Target, an ImmA/IrrE family metallo-endopeptidase: MAKDWVLKEANKLIDKYKFSTPYELIEELGINLQWFDLGTNIMGYNTENNRIPTIVLNTRMDDRAATSVAYHELGHYKCHKGINTNFFTRNSLKHMQMGYESEANLFMFKLLFKDKLNITDSNKYKMLDYYSLPHWMAVYFDKI

Starting binder, a nanobody (VHH) of 112 residues: EVQLVESGGGLVQAGGSLRLSCVASGITISNNLMAWYRQPPGNERDWVATIIEGFTFYADSVKGRFTVSRDNAKNTLYLQMNSLEPEDTATYYCWDLHSQIWGQGTLVTVSS

Structure prediction before any mutation:
């Protein structure tokens, strides 16, 4: 299955909106943003309350991790409407993901690094460390 | 119109067991993220357990002793609490992420 459509969805947002954080984009899209202590395992979750889409982020995350998770959940919101398992856990970070999770990760990378012009073999792991992303995710740099 | 009503709290000796219930009305809880939180006397509310679809997650302090479950036919969330310790003394609340509604709480007191 070609992943070009995921990148096209992300590019539509980059082209249409000015944002430097996922929170600005969430506001522009009319998504309700909530912060709640979701415990130790769930980092982000999306749902719909009275037809209002809602992203919930775990208060236990630092700001940089929360940025990454927010873009990941936006990927589910934009690309995976109607799918019941729309949440990101610590296990999602330990292992290479397939299917819908891989698509949300690709979406996240496109938005997260939209303004980075010189991603190289020498700096890509430092960029991942900055956002608290595991090094196995470096494969997504080749796909954006 | 949407309500969550907890019950099953009470006084129990250390090592004992209790089963808390949270009955929902005005919503269907079958696939929602539902959770139990507790507020010890004089302290902040703290997370205990979460159930979403068929997945369950637990705080380290209760893992192995507490079990969260739900009965979709009865629209009820449960917390089975075994091997209770005095540190488990708190008001226990159920919470539904979808509606963002809290119950009124049920007091659990564990004496030594």
């Amino acid at each position: 299955m070609a992943k070009d459509w995921v990148l096209k969805e992300a590019n539509k947002l980059i082209d249409k909106y000015k944002f430097s954080t996922p929170y600005e984009l969430i506001e522009e899209l009319g998504i309700n943003l909530q912060w709640f202590d979701l415990g130790t395992n769930i980092m982000g979750y999306n749902t719909e309350n009275n037809r209002i889409p809602t992203i919930v982020l775990n208060t236990r995350m630092d700001d940089r991790a929360a940025t990454s998770v927010a873009y990941h959940e936006l990927g589910h919101y934009k690309c995976h409407k109607g799918i019941n398992t729309n949440f990101f856990t610590r296990n999602s970070l330990k292992h290479m993901q397939m299917g819908y999770e891989s698509e949300a990760n690709l979406f996240m990378f496109k938005l997260l690094f939209k303004d980075k012009l010189n991603i190289t073999d020498s700096n890509k792991y430092k960029m991942l460390d900055y956002y608290s992303l595991p090094h196995w995710m470096a494969v997504y740099f080749d796909k954006i | 119109e949407v309500q969550l009503v907890e019950s099953g709290g009470g006084l129990v000796q250390a090592g004992g067991s209790l089963r808390l219930s949270c009955v929902a009305s005005g919503i269907t809880i079958s696939n929602n993220l539902m959770a139990w939180y507790r507020q010890p006397p004089g302290n902040e509310r703290d997370w205990v357990a979460t159930i979403i679809e068929g997945f369950t997650f637990y705080a380290d302090s209760v893992k192995g002793r507490f079990t969260v479950s739900r009965d979709n036919a009865k629209n009820t969330l449960y917390l089975q609490m075994n091997s209770l310790e005095p540190e488990d003394t708190a008001t226990y609340y159920c919470w539904d992420l979808h509606s963002q509604i809290w119950g009124q709480g049920t007091l659990v007191t564990v004496s030594s």

The site spanned target strands carrying Phe36, Tyr45, Thr47 and Val56, and loops carrying Asp37 to Ile42 and Phe87. The nanobody met it with all three CDRs and several framework residues. Numbering is sequential along each chain, not by an antibody scheme.

All structures and binding outcomes here were computed, and none was measured. Each step changed the parent sequence, meaning the best design up to that point.

## Step 1: position 33

Binder leucine 33, in CDR1, was changed to tryptophan. The leucine had packed against target Tyr45. In this variant, the binder's predicted hold on the target was far weaker, and no reliable pose emerged. The indole was probably too bulky for the space. The change was dropped.

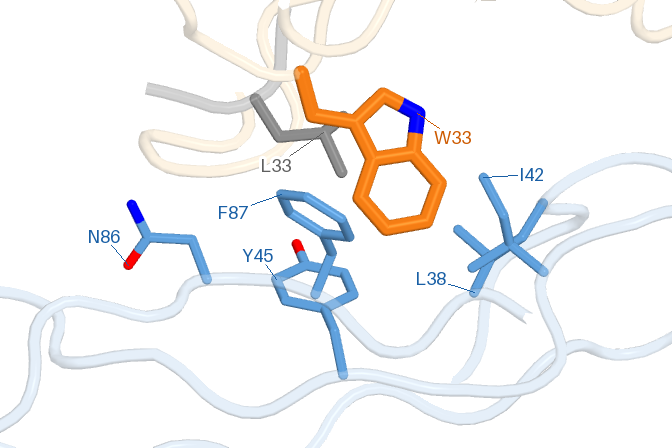
Leucine 33 to tryptophan near target Ile42, Tyr45 and Phe87, with the old side chain gray, the new one orange and target residues blue. Only one of the repeated predictions is pictured each time, with dashes for its possible hydrogen bonds; the text goes by what most predictions agree on, which may be fewer bonds.

## Step 2: positions 55 and 97

Binder phenylalanine 55 (CDR2) went to isoleucine, and leucine 97 (CDR3) to tyrosine. Phe55 had rested on target Phe87, and Leu97 on target Tyr45 and Val56. Against the parent sequence, the pair was predicted to make a much poorer binder, with no dependable placement. Lost aromatic packing or a poorly accommodated tyrosine could have been responsible. Neither change was kept.

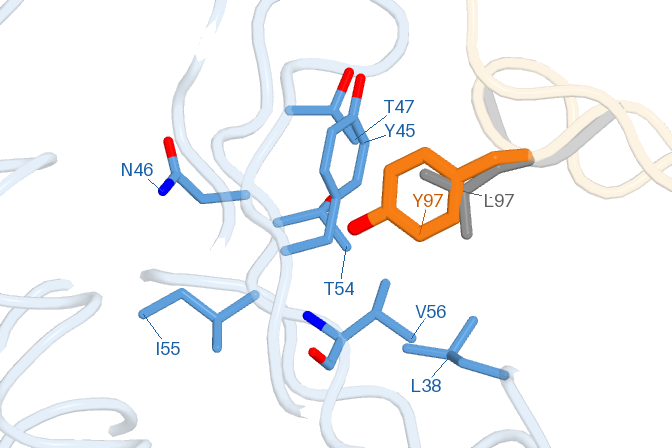
Leucine 97 to tyrosine, overlaid on the parent's pose near target Tyr45, Thr47 and Val56.

## Step 3: positions 33 and 98

Binder leucine 33, on target Tyr45, became methionine, and histidine 98 (CDR3) became glutamine. His98 had hydrogen-bonded to target Thr47 and, through its backbone, to Asn49. With the parent sequence as the baseline, the pair raised predicted affinity, and both changes were carried forward.

The pose shifted. Met33 lay against target Ile42 and Phe87, while Gln98 made a backbone hydrogen bond to Thr47 and also touched Phe87. Binder Trp95 gained target Leu38, and Leu97 gained Phe87 and a backbone bond to Tyr45. In CDR2, Ile52 lost Tyr45 and Phe87, and Phe55 lost Phe87. Closer seating of CDR3 may have explained the gain, but neither change could be credited alone.

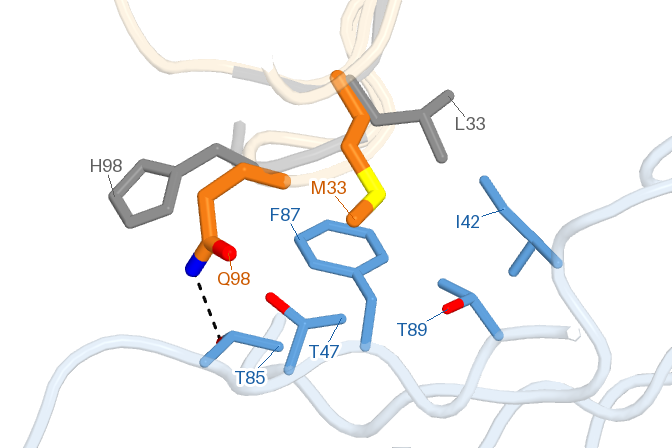
Leucine 33 to methionine and histidine 98 to glutamine near target Ile42, Thr47 and Phe87, with the old binder overlaid on the new pose.

## Step 4: position 57

Binder phenylalanine 57, a CDR2 residue lying against target Asn41, was changed to glycine. The variant's modelled hold was far weaker, and its position on the target was uncertain. Glycine removed the ring and probably loosened the backbone too. Phe57 stayed.

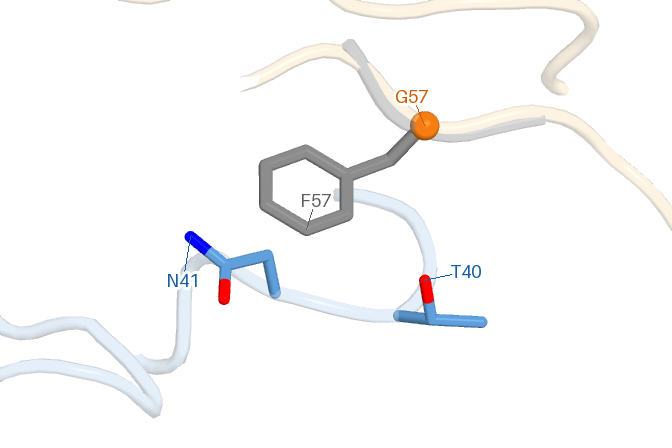
Phenylalanine 57 to glycine, overlaid on the parent's pose beside target Thr40 and Asn41.

## Step 5: position 97

Binder leucine 97 went to asparagine. The leucine had packed on target Tyr45 and Phe87, with a backbone hydrogen bond to Tyr45. The change was predicted to leave a much poorer binder than the parent sequence, and gave no trustworthy pose. A polar amide likely paid for shedding water among those rings without finding a partner. It was discarded.

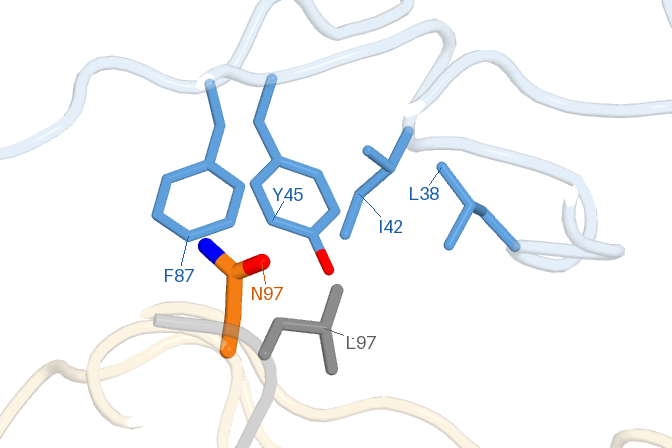
Leucine 97 to asparagine, overlaid on the parent's pose among target Leu38, Ile42, Tyr45 and Phe87.

## Step 6: position 55

Binder phenylalanine 55, by now without a steady target contact, became glutamine. This raised computed affinity above the parent sequence's and was kept. Gln55 hydrogen-bonded to Asn91 in a target helix, although binder Gln100 stopped packing on target Thr47. The likely benefit was trading an idle hydrophobic ring for an amide with a polar partner.

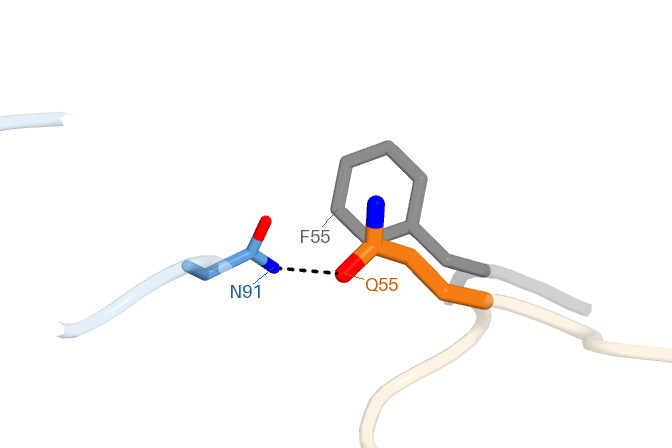
Phenylalanine 55 to glutamine beside target Asn91.

## Step 7: positions 97 and 99

In binder CDR3, leucine 97 went to threonine and serine 99 to asparagine. Leu97 had packed against target Tyr45 and bonded to it through the backbone, while Ser99 only grazed target Asn49. The variant's predicted hold was far weaker, and both changes were dropped.

Thr97 preserved the Tyr45 contacts and Asn99 still only brushed Asn49, so the contacts did not explain the loss. Threonine may have filled the hydrophobic space less well, but it was not tested alone.

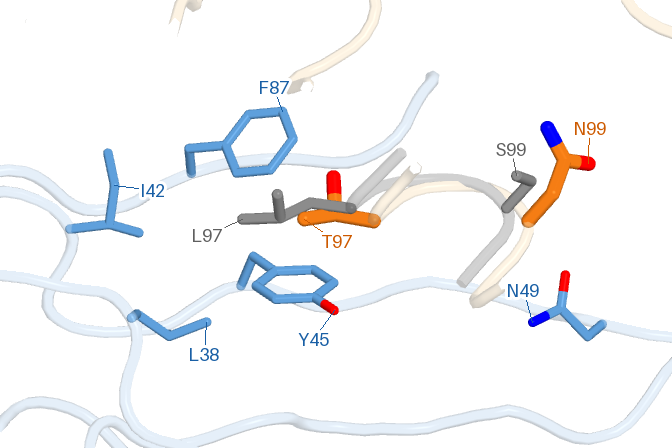
Leucine 97 to threonine and serine 99 to asparagine near target Tyr45, Asn49 and Phe87.

## Step 8: position 57

Binder phenylalanine 57, against target Asn41, was changed to tyrosine. The variant was predicted to bind about as well as the parent sequence. Tyr57 kept the Asn41 packing and added a hydrogen bond to target Asn91, and binder Gln98 bonded to the backbone of target Asn46. The ring seemed to be what mattered, with the new bonds perhaps only replacing bonds to water. The parent sequence was retained.

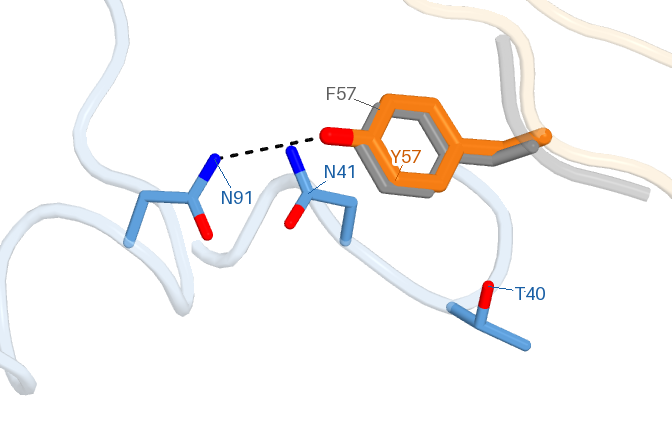
Phenylalanine 57 to tyrosine near target Thr40, Asn41 and Asn91.

## Step 9: position 50

Binder threonine 50, in CDR2, became methionine. The threonine had made only glancing contact with target Leu38 and Ile42. Relative to the parent sequence, the change lowered predicted affinity and was not kept.

Met50 packed on both residues, binder Ile52 reached target Ile42, and Ser99 made a backbone bond to target Asn49. These added contacts did not account for the decline, though the longer side chain may have crowded the interface.

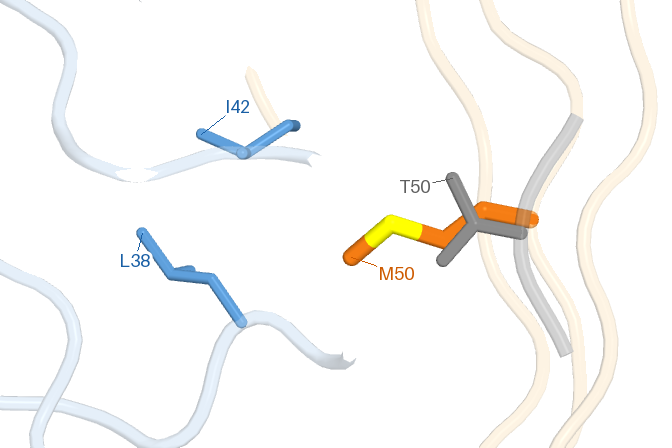
Threonine 50 to methionine beside target Leu38 and Ile42.

## Step 10: position 95

Binder tryptophan 95, a CDR3 residue resting on target Phe36 and Leu38, went to isoleucine. The variant's computed hold was essentially unchanged. Ile95 had no steady target contact and binder Leu97 lost its packing on target Tyr45, while Gln98 gained a bond to the backbone of target Asn46. The indole appeared dispensable, perhaps because binder Tyr37 and Trp102 also covered Phe36. With no gain, Trp95 stayed.

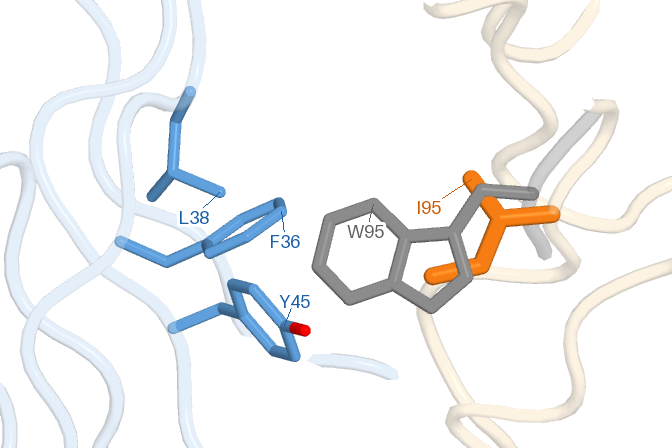
Tryptophan 95 to isoleucine near target Phe36, Leu38 and Tyr45.

## Step 11: position 33

Binder methionine 33, touching target Ile42 and Phe87, was changed to proline. Against the parent sequence, this was predicted to make a far better binder, and it was carried forward.

Pro33 kept only Phe87, but binder Ile52 picked up target Ile42, Gln98 packed on Phe87, and Gln100 regained Thr47. Proline rings sit well against aromatic faces, and this compact, rigid residue may also have steadied CDR1 and let its neighbors approach.

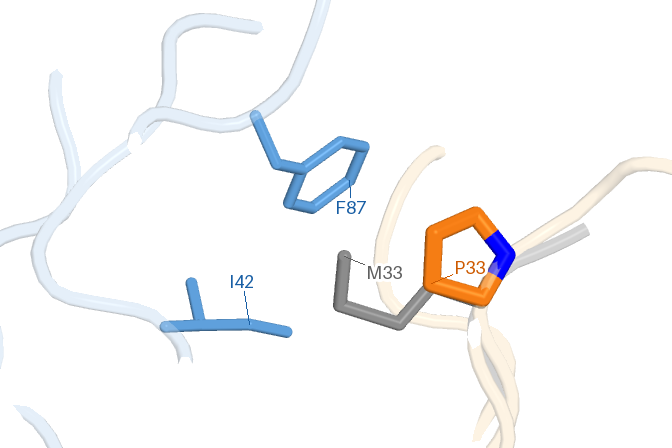
Methionine 33 to proline beside target Ile42 and Phe87.

## Step 12: position 97

Binder leucine 97 became phenylalanine. The leucine had lain against target Tyr45 and Phe87, its backbone bonded to Tyr45. Predicted affinity stayed near the parent sequence's baseline. Phe97 kept those contacts and reached target Leu38 and Ile42, while binder Trp95 lost Leu38. The larger hydrophobic side chain apparently fitted, but partly took over a neighbor's packing. Leu97 was retained.

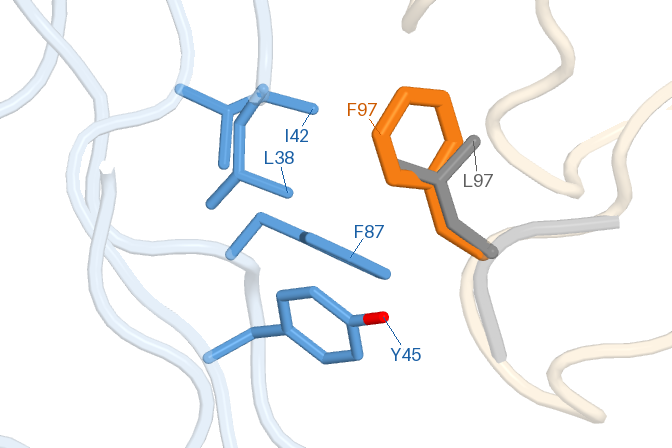
Leucine 97 to phenylalanine among target Leu38, Ile42, Tyr45 and Phe87.

## Step 13: positions 52 and 57

In binder CDR2, isoleucine 52 went to valine and phenylalanine 57 to threonine. Ile52 had packed on target Ile42 and Phe87, and Phe57 on target Asn41. The variant's modelled hold was far weaker, and the pair was dropped.

The pose moved, putting Val52 on target Lys126 and Met127 and leaving Thr57 skimming Thr120, Ser122 and Asn123. Binder Gln55 lost its bond to target Asn91. Shrinking both side chains probably left too little to anchor CDR2, though their separate effects were unknown.

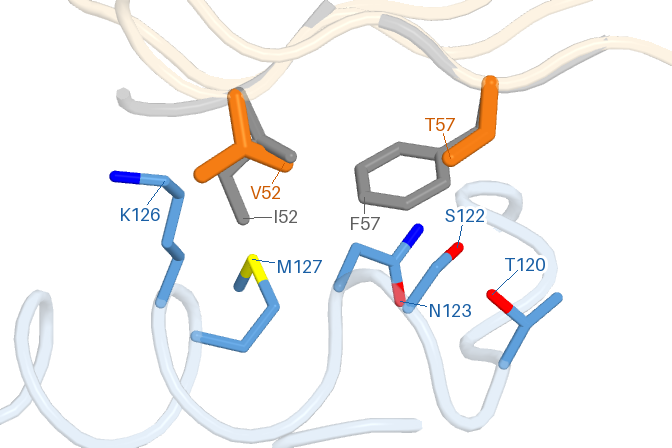
Isoleucine 52 to valine and phenylalanine 57 to threonine near target Thr120, Asn123, Lys126 and Met127, with the old binder overlaid on the new pose.

## Step 14: position 57

Binder phenylalanine 57, still on target Asn41, was changed to arginine. This was predicted to leave a much poorer binder than the parent sequence, and no convincing complex was found. A flexible, charged side chain was probably a poor substitute for the ring, and nearby target Arg90 may have repelled it. Phe57 remained.

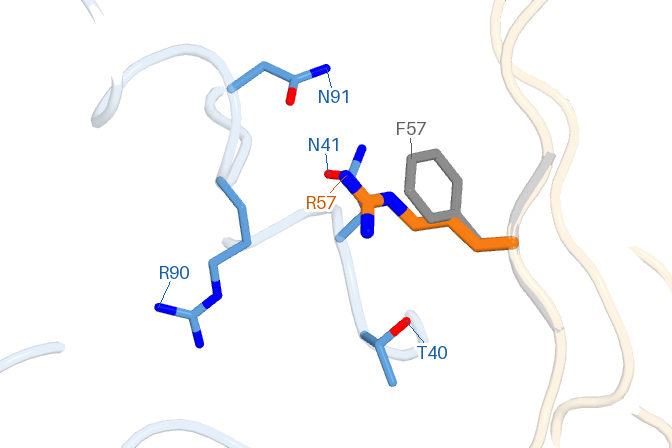
Phenylalanine 57 to arginine, overlaid on the parent's pose near target Asn41, Arg90 and Asn91.

## Step 15: position 33

Binder proline 33, against target Phe87, became aspartate. The change sharply lowered predicted affinity from the parent sequence's baseline and left the pose unresolved. It likely forced a carboxylate against an aromatic face while giving up proline's rigidity. It was not kept.

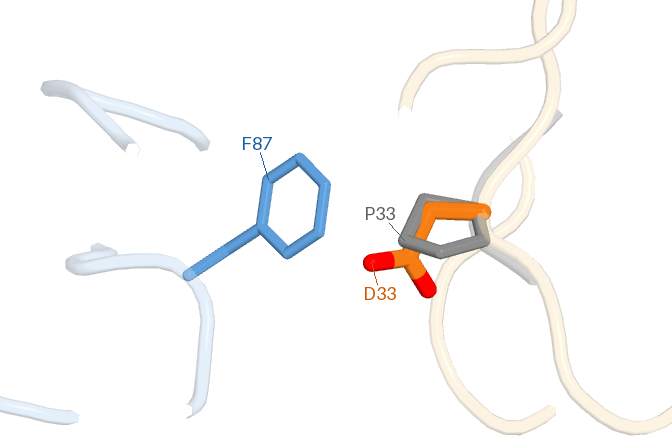
Proline 33 to aspartate, overlaid on the parent's pose beside target Phe87.

## What the predictions favored

The best design came from step 11 and carried Pro33, Gln55 and Gln98. It was predicted to bind far better than the starting nanobody, with a confidently modelled interface.

Final sequence: EVQLVESGGGLVQAGGSLRLSCVASGITISNNPMAWYRQPPGNERDWVATIIEGQTFYADSVKGRFTVSRDNAKNTLYLQMNSLEPEDTATYYCWDLQSQIWGQGTLVTVSS

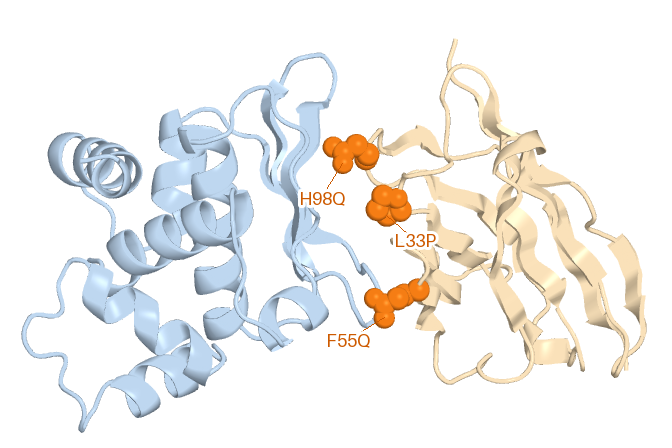
The final complex, with the target pale blue, the binder pale orange and side chains that differ from the start as orange spheres.

The predictions favored a nonpolar center around target Phe87, Tyr45 and Ile42, met by binder Pro33, Ile52 and Leu97. Position 33 did best with a compact, rigid side chain, and position 97 accepted leucine or phenylalanine. Position 57 needed an aromatic ring against target Asn41, either phenylalanine or tyrosine.

Around that center, neutral amides supplied hydrogen bonds: binder Gln55 to target Asn91, Gln98 to Thr47, and Gln100 to Gln34 and Asn49. Of these, only Gln55 was tested alone. Binder Tyr37 and Trp102 covered target Phe36, and Trp47 lay on Gly39 and Thr40, though none of these framework residues was varied. Trp95 could give way to isoleucine at little predicted cost.

The predictions argued against tryptophan or aspartate at binder position 33, asparagine at 97, methionine at 50, and loss of the ring at 57. Extra contacts alone did not reliably improve predicted binding.